The antibody Fv covered a largely helical face of a carrier domain-containing protein from Flavobacteriaceae, where exposed leucine, methionine and tyrosine side chains lay among acidic residues.

Target sequence: MEITEKNLKEILKKSYHGDLDEIEMTSELSQIVDSLDMLDFYMHLEETYEIQIPDEDVDKLKTFQDVKQYIEEKLN

Starting Fv: VH: EVQLQQSGAELVRPGALVKLSCKASGFTVSSSYIHWVKQRPEQGLELIGWIYPSLGRIIYDPKFQDKASITADTSSNTAYLQLSSLTSEDTAVYYCARLDKELSLYWGQGTTLTVSS VL: DIKMTQSPSSMSASLGESVTITCKASRDSFMGLSWYQQKPWKSPKTLIYYNDNLADGVPSRFSGSGSGQDYSLTISSLESDDTATYYCLQMGYRTLTFGSGTKLELK

Modelled complex:
């Protein structure tokens, strides 16, 4: 399964209601998305991809690129 | 205005089962993070677990995985904590708490549970 | 494996003094750290949320500072009403980590 920018935006918009067009694969998500929406985002990632993300891993996921790499490694 | 109203004090015997309630008003429990916290004298505050009902998501601290069962009833806007196989170690005050949008906990008033033979 | 080290475990101080309580977390968290005051037979009350924001209705003599792993709560101009136990809490994604508490008594 390939994780795309479009896929990640579809998941994020379940909680985030800001401008998705300003988010790129390398955007620092913490500068755009507040922490409560990020909490919801991580929960939706776990639900969508049927994975568990421990606390020590979550704080390393700063961009969509980080998220993509992480999920693809988990699914291997 | 946000309120968390917890059920009254309980006095129970060892080996029993108890179900504590936390009724919310001023917000909807189904789209909230509701935490349960145990406090014993000299032991401080310990997370039991939390629930996010609309996604069916429940997380337990490993210490409580075989002790506690957290549920919610969205129709009554109430969260529950069930504790099984009670011992004197379960004597404590139990709090429910809601994660607010400022990323702090809003606490209920607590329920005192006493396990005594 | 988040660990929280809260110091000191207890302290005595005089009216009008300033005291500082520290918490050191083993990891950073995107959800930050909050501080709570608890008096006997009462539920915890928020003092500081998200590292350094003063909660509504809390006197400005309470202040929080720090980020990442090192945090402190400072109480200036101590009053007798400040006798309480103080806890820090780091909010994680899956876990919550409380400090062990600091019992403050006025001499």
């Amino acid at each position: 399964m390939e994780i795309t920018e479009k896929n990640l935006k579809e998941i994020l918009k379940k909680s985030y209601h800001g401008d998705l067009d300003e988010i790129e694969m390398t955007s620092e998500l913490s500068q755009i998305v507040d922490s409560l929406d990020m909490l919801d985002f991580y929960m939706h990632l776990e639900e969508t991809y049927e994975i568990q993300i421990p606390d020590e891993d979550v704080d390393k996921l700063k961009t969509f690129q980080d998220v993509k790499q992480y999920i693809e490694e988990k699914l291997n | 205005e946000v309120q968390l109203q917890q059920s009254g004090a309980e006095l129970v015997r060892p080996g029993a089962l108890v179900k504590l309630s936390c009724k919310a008003s001023g917000f909807t429990v189904s789209s909230s993070y509701i935490h349960w916290v145990k406090q014993r004298p000299e032991q401080g505050l310990e997370l039991i677990g939390w629930i996010y009902p609309s996604l069916g998501r429940i997380i337990y601290d490993p210490k409580f995985q075989d002790k506690a069962s957290i549920t919610a009833d969205t129709s009554s806007n109430t969260a529950y904590l069930q504790l099984s196989s009670l011992t004197s170690e379960d004597t404590a005050v139990y709090y429910c708490a809601r994660l607010d949008k400022e990323l702090s906990l809003y606490w209920g008033q607590g329920t005192t549970l006493t396990v005594s033979s | 494996d988040i660990k929280m080290t809260q110091s000191p475990s207890s302290m005595s101080a005089s009216l009008g003094e300033s005291v500082t309580i520290t918490c050191k977390a083993s990891r950073d968290s995107f959800m930050g750290l909050s501080w709570y005051q608890q008096k006997p037979w009462k539920s915890p009350k928020t003092l500081i949320y998200y590292n350094d924001n003063l909660a509504d209705g809390v006197p400005s003599r309470f202040s929080g500072s720090g980020s990442g792993q090192d945090y402190s709560l400072t109480i200036s101009s101590l009053e007798s009403d400040d006798t309480a136990t103080y806890y820090c809490l780091q909010m994680g994604y899956r876990t919550l980590t409380f400090g062990s508490g600091t019992k403050l008594e006025l001499k």

All structures, and all gains or losses in binding, were computed rather than measured. Each mutant was compared with the parent sequence, the best design up to that point. Numbering runs sequentially along each chain.

## Mutant 1

Changing heavy-chain Arg57 to Asp, light-chain Tyr93 to Gly and light-chain Arg94 to Ser gave a severely compromised binder in the prediction. Tyr93 had rested against a broad target patch including Leu39, Tyr42 and Met43, and both arginines had formed salt bridges with target Glu46. The mutant could not be placed reliably, so the lost ring and reversed charge were only plausible causes.

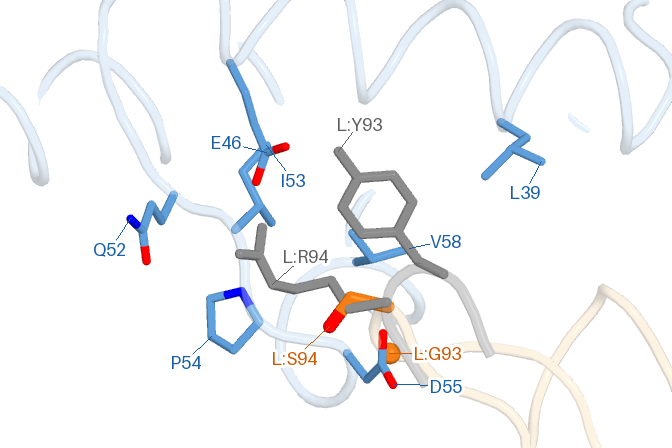
Light-chain Tyr93 to Gly and Arg94 to Ser are overlaid on the parent pose near target Leu39, Glu46 and Asp55, with old side chains gray, new ones orange and target residues blue. Dashes in these pictures mark polar contacts in a single prediction; some don't hold up in repeat predictions, and the text doesn't count them.

## Mutant 2

With heavy-chain Leu55 to His, light-chain Tyr93 to Glu and light-chain Arg94 to Pro, predicted binding was far inferior. Leu55 had touched target Met43 and His44; again, no dependable pose emerged. Glutamate may have been repelled by target Glu46, and proline cannot donate a backbone hydrogen bond to target Asp55, but no change was tested alone.

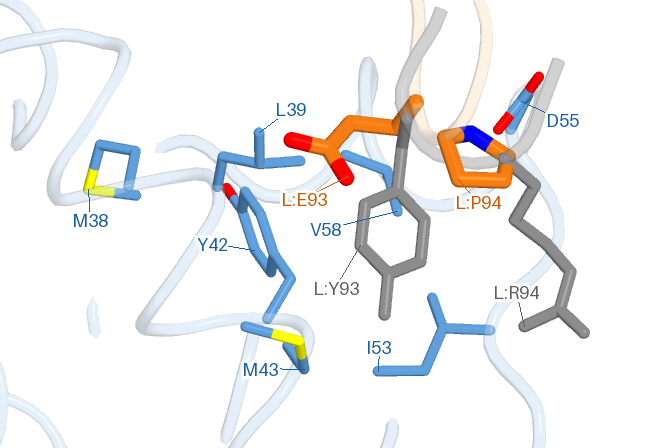
Light-chain Tyr93 to Glu and Arg94 to Pro are shown with target Tyr42, Met43 and Asp55.

## Mutant 3

Per the model, heavy-chain Tyr33 to Phe with light-chain Phe30 to Arg probably did not alter affinity. Phe33 lacked the hydroxyl that had bonded to target Asp40, but heavy-chain Tyr52 picked up that partner. Arg30 traded largely hydrophobic packing for hydrogen bonds to the target's Tyr42 and Leu61 backbone, perhaps an even exchange.

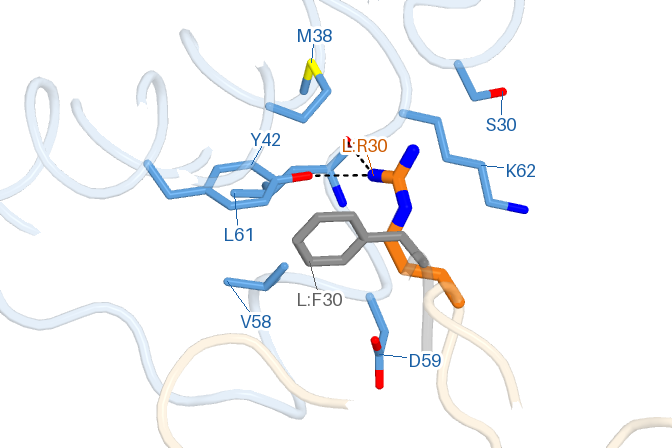
Light-chain Phe30 to Arg is shown with target Tyr42, Asp59 and Leu61.

## Mutant 4

The mutant carrying heavy-chain Arg57 to Asn and light-chain Phe30 to Val was modelled as equivalent to the parent sequence. Asn57 stayed against target Met43 without the salt bridge to Glu46. Val30 gave up the ring's packing but kept a backbone hydrogen bond to target Asp59. Neither that bridge nor that ring seemed essential.

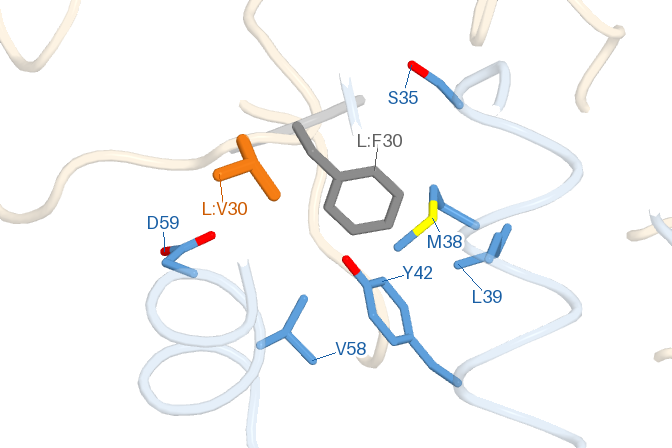
Light-chain Phe30 to Val is shown with target Leu39, Tyr42 and Asp59.

## Mutant 5

Light-chain Asp52 to Ser, Arg94 to Leu and Leu96 to Gly left computed binding about the same. Positions 52 and 96 made no steady target contact before or after. Leu94 lost the salt bridge to target Glu46 but kept the backbone bond to Asp55, which requires no charged side chain. The starting design remained the parent sequence.

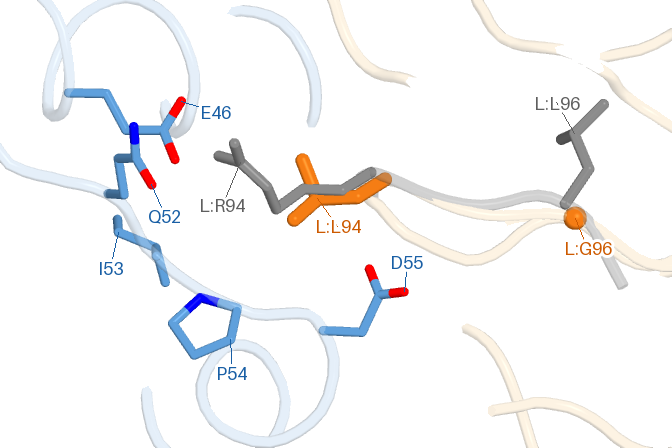
Light-chain Arg94 to Leu and Leu96 to Gly are shown with target Glu46 and Asp55.

## Mutant 6

Light-chain Phe30 to Met with Met31 to Phe probably boosted affinity, according to the model. Met31 had touched only target Leu39, whereas Phe31 also reached Tyr42 and Val58. Met30 covered less than the old ring but still met target Tyr42 and Val58. The swap may have fitted this hydrophobic patch better, and both changes were carried forward.

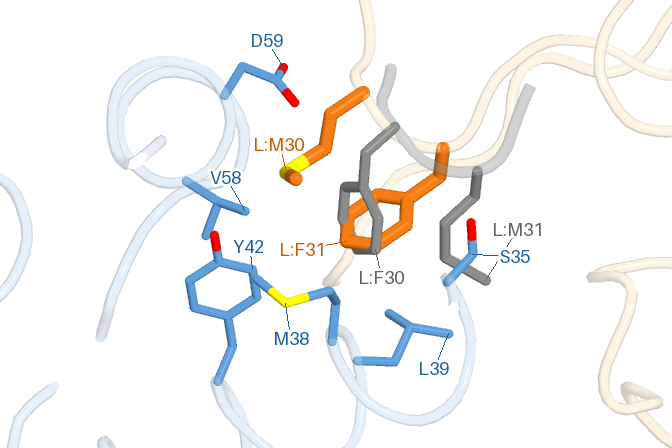
Light-chain Phe30 to Met and Met31 to Phe are shown with target Leu39, Tyr42 and Val58.

## Mutant 7

Heavy-chain Leu103 to Phe with light-chain Gly92 to Glu behaved like the new parent sequence in the prediction, and neither was kept. Phe103 added target Leu39 to its contacts with Ser35 and Leu36. Glu92 touched target Asp55 but brought negative charge near it and Asp59, and light-chain Arg27 lost its salt bridge to the latter. Repulsion may have offset the added packing.

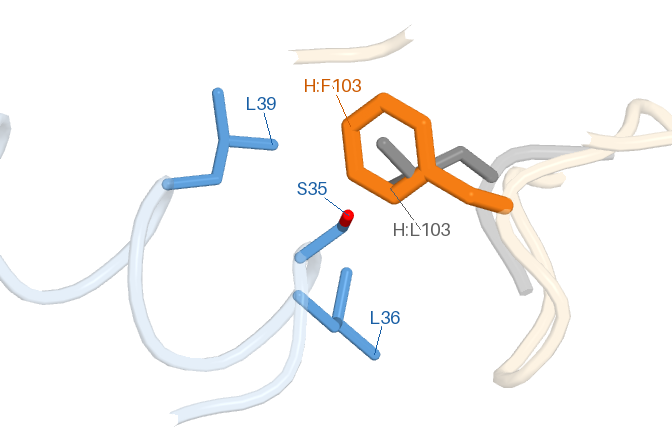
Heavy-chain Leu103 to Phe is shown with target Ser35, Leu36 and Leu39.

## Mutant 8

With heavy-chain Asp100 to Ser and light-chain Tyr50 to His, predicted binding was indistinguishable from that of the parent sequence, which stood. Old and new residues alike only grazed target Leu36 and Ser35, respectively, so there was probably little to gain or lose.

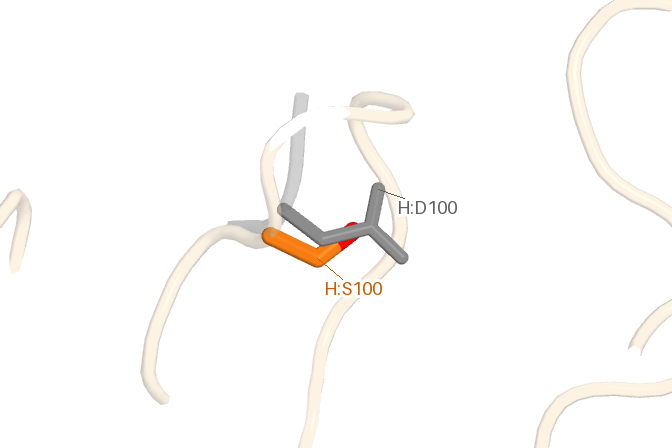
Heavy-chain Asp100 to Ser is shown, with no target residue near enough to draw.

## Mutant 9

Per the model, heavy-chain Leu55 to Phe and Arg57 to Asp probably lowered affinity. Phe55 extended its packing from target Met43 to His44 and Glu47, but Asp57 faced target Glu46 with a like charge where a salt bridge had been. Since neutral Asn57 had been tolerated in mutant 4, repulsion seemed a likelier cause than the missing bridge, though Phe55 may have contributed.

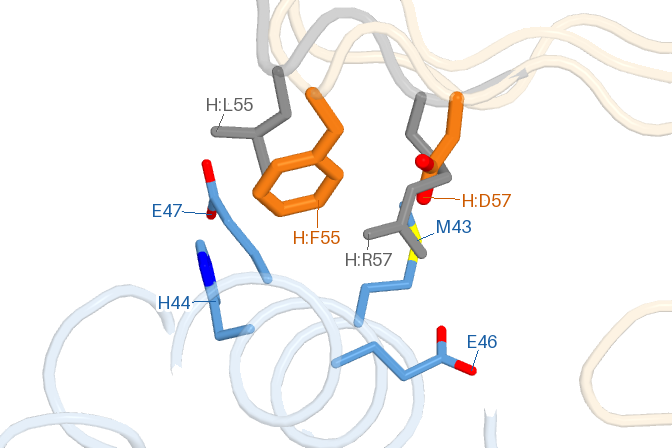
Heavy-chain Leu55 to Phe and Arg57 to Asp are shown with target Met43, His44, Glu46 and Glu47.

## Mutant 10

Heavy-chain Leu55 to Arg and Lys101 to Trp produced a weaker predicted binder. Arg55 kept target Met43 and gained a hydrogen bond to His44, while Trp101 scarcely reached target Leu36, against which the lysine had lain. Losing that packing may have outweighed the new bond, but the contacts did not settle the cause.

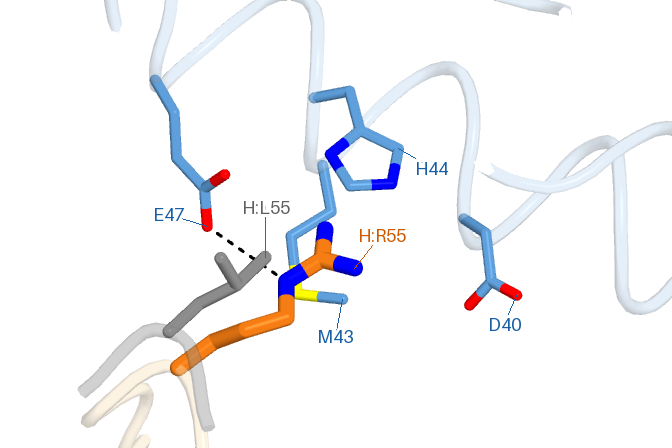
Heavy-chain Leu55 to Arg is shown with target Met43 and His44.

## Mutant 11

With heavy-chain Ser54 to Lys, heavy-chain Leu103 to Met and light-chain Gly92 to Leu, computed binding was superior. Ser54 had made no lasting contact, whereas Lys54 formed a salt bridge with target Asp40 and bonded to the target's Lys14 backbone. Met103 kept target Ser35 but left Leu36, and Leu92 settled against target Asp55. The new charge pair was a plausible contributor, though not isolated. All three changes entered the parent sequence.

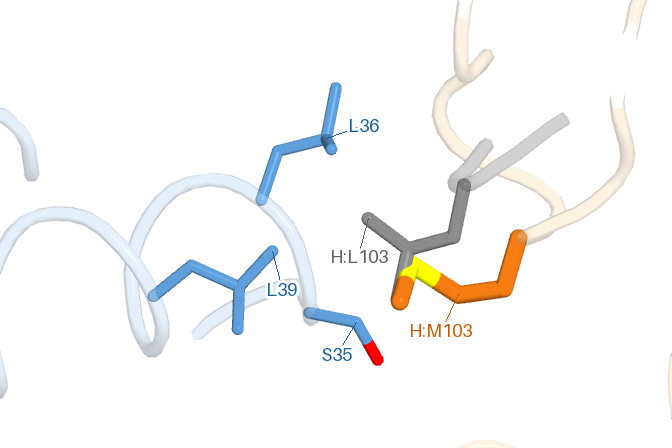
Heavy-chain Leu103 to Met is shown with target Ser35, Leu36 and Leu39.

## Mutant 12

Heavy-chain Trp50 to Val, heavy-chain Met103 to Ser and light-chain Arg94 to His were predicted to reduce affinity. The small valine lost tryptophan's contact with target Met43, His94 lost the salt bridge to target Glu46, and heavy-chain Lys54 let go of both partners. New hydrogen bonds from Ser103 to target Ser35 and from His94 to target Asp55 apparently could not compensate.

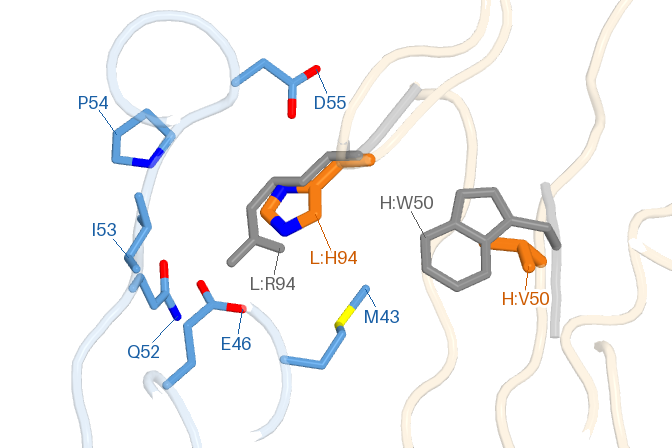
Light-chain Arg94 to His and heavy-chain Trp50 to Val are shown with target Met43, Glu46 and Asp55.

## Mutant 13

Heavy-chain Asp100 to Pro with light-chain Tyr50 to Arg gave an equivalent binder in the model, and neither was retained. Position 100 still only brushed target Leu36. Arg50 lost the hydrogen bond that tyrosine by then made to target Ser35, suggesting that this bond mattered little.

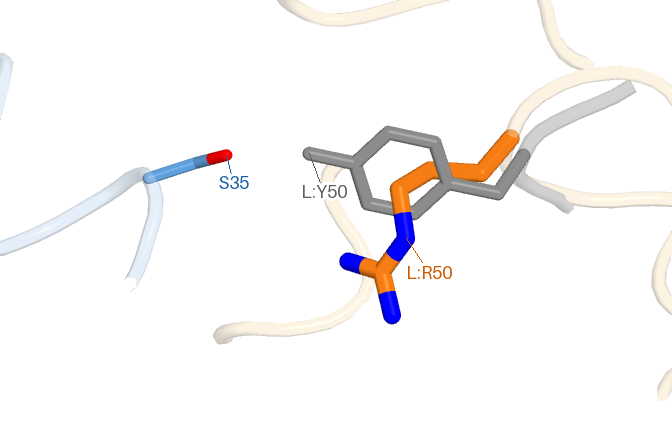
Light-chain Tyr50 to Arg is shown with target Ser35.

## Mutant 14

Set against the parent sequence, heavy-chain Tyr33 to Phe with light-chain Leu92 to Phe showed stronger predicted binding, and both were kept. Phe33 lost a hydrogen bond to the target's Asp40 backbone but still covered Leu36, Leu39 and Met43. Phe92, like leucine, lay against target Asp55. Elsewhere, heavy-chain Arg57 gained a salt bridge to target Glu47, and light-chain Met30 regained its backbone bond to target Asp59. Phe33 had also appeared in the neutral mutant 3, so the gain may have depended on Phe92 or on the altered surroundings.

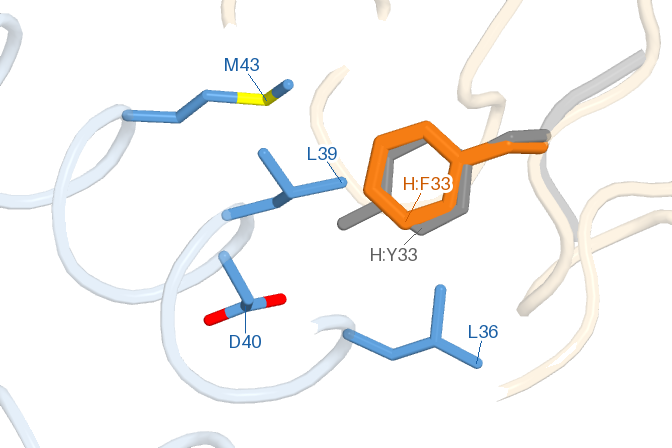
Heavy-chain Tyr33 to Phe is shown with target Leu36, Leu39, Asp40 and Met43.

## Mutant 15

Per the model, heavy-chain Asp100 to Tyr with light-chain Thr95 to Ser probably left affinity unchanged, and neither was adopted. Tyr100 remained at the fringe of target Leu36. Ser95 gained hydrogen bonds to target Asp55 while light-chain Tyr93 lost one to the target's Met43 backbone, possibly cancelling the benefit.

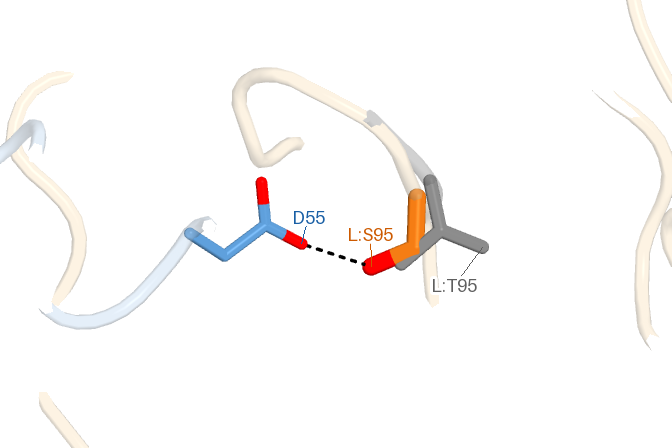
Light-chain Thr95 to Ser is shown with target Asp55.

## What the predictions favored

Mutant 14 was the best design overall, with a confidently modelled interface and far better predicted binding than the start. It carried heavy-chain Phe33, Lys54 and Met103, and light-chain Met30, Phe31 and Phe92.

Final Fv: VH: EVQLQQSGAELVRPGALVKLSCKASGFTVSSSFIHWVKQRPEQGLELIGWIYPKLGRIIYDPKFQDKASITADTSSNTAYLQLSSLTSEDTAVYYCARLDKEMSLYWGQGTTLTVSS VL: DIKMTQSPSSMSASLGESVTITCKASRDSMFGLSWYQQKPWKSPKTLIYYNDNLADGVPSRFSGSGSGQDYSLTISSLESDDTATYYCLQMFYRTLTFGSGTKLELK

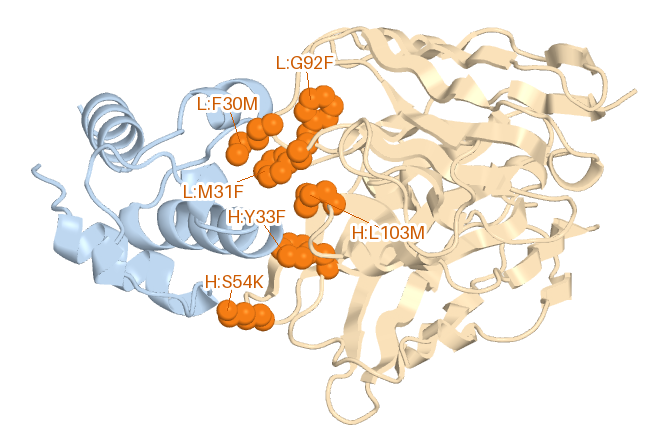
The final complex is shown with the target pale blue, the binder pale orange and side chains that differ from the start as orange spheres.

The predictions favored aromatic and hydrophobic cover for the target's Leu36, Leu39, Tyr42, Met43 and Val58, supplied chiefly by heavy-chain Phe33 and Trp50 and light-chain Met30, Phe31 and Tyr93. Around that core, they favored positive residues facing the target's acids: heavy-chain Lys54 at Asp40, heavy-chain Arg57 and light-chain Arg94 at Glu46, and light-chain Arg27 at Asp59, although not every bridge was needed. Target Asp55 was best served by backbone hydrogen bonds from light-chain positions 93 and 94, with a bulky, uncharged neighbor at 92.

Because changes always came in groups, the warnings remained inferences: avoid acidic side chains facing target Glu46, avoid removing the rings of light-chain Tyr93 or heavy-chain Trp50, and be wary of replacing heavy-chain Leu55 or Lys101, which changed only in mutants predicted to bind more weakly.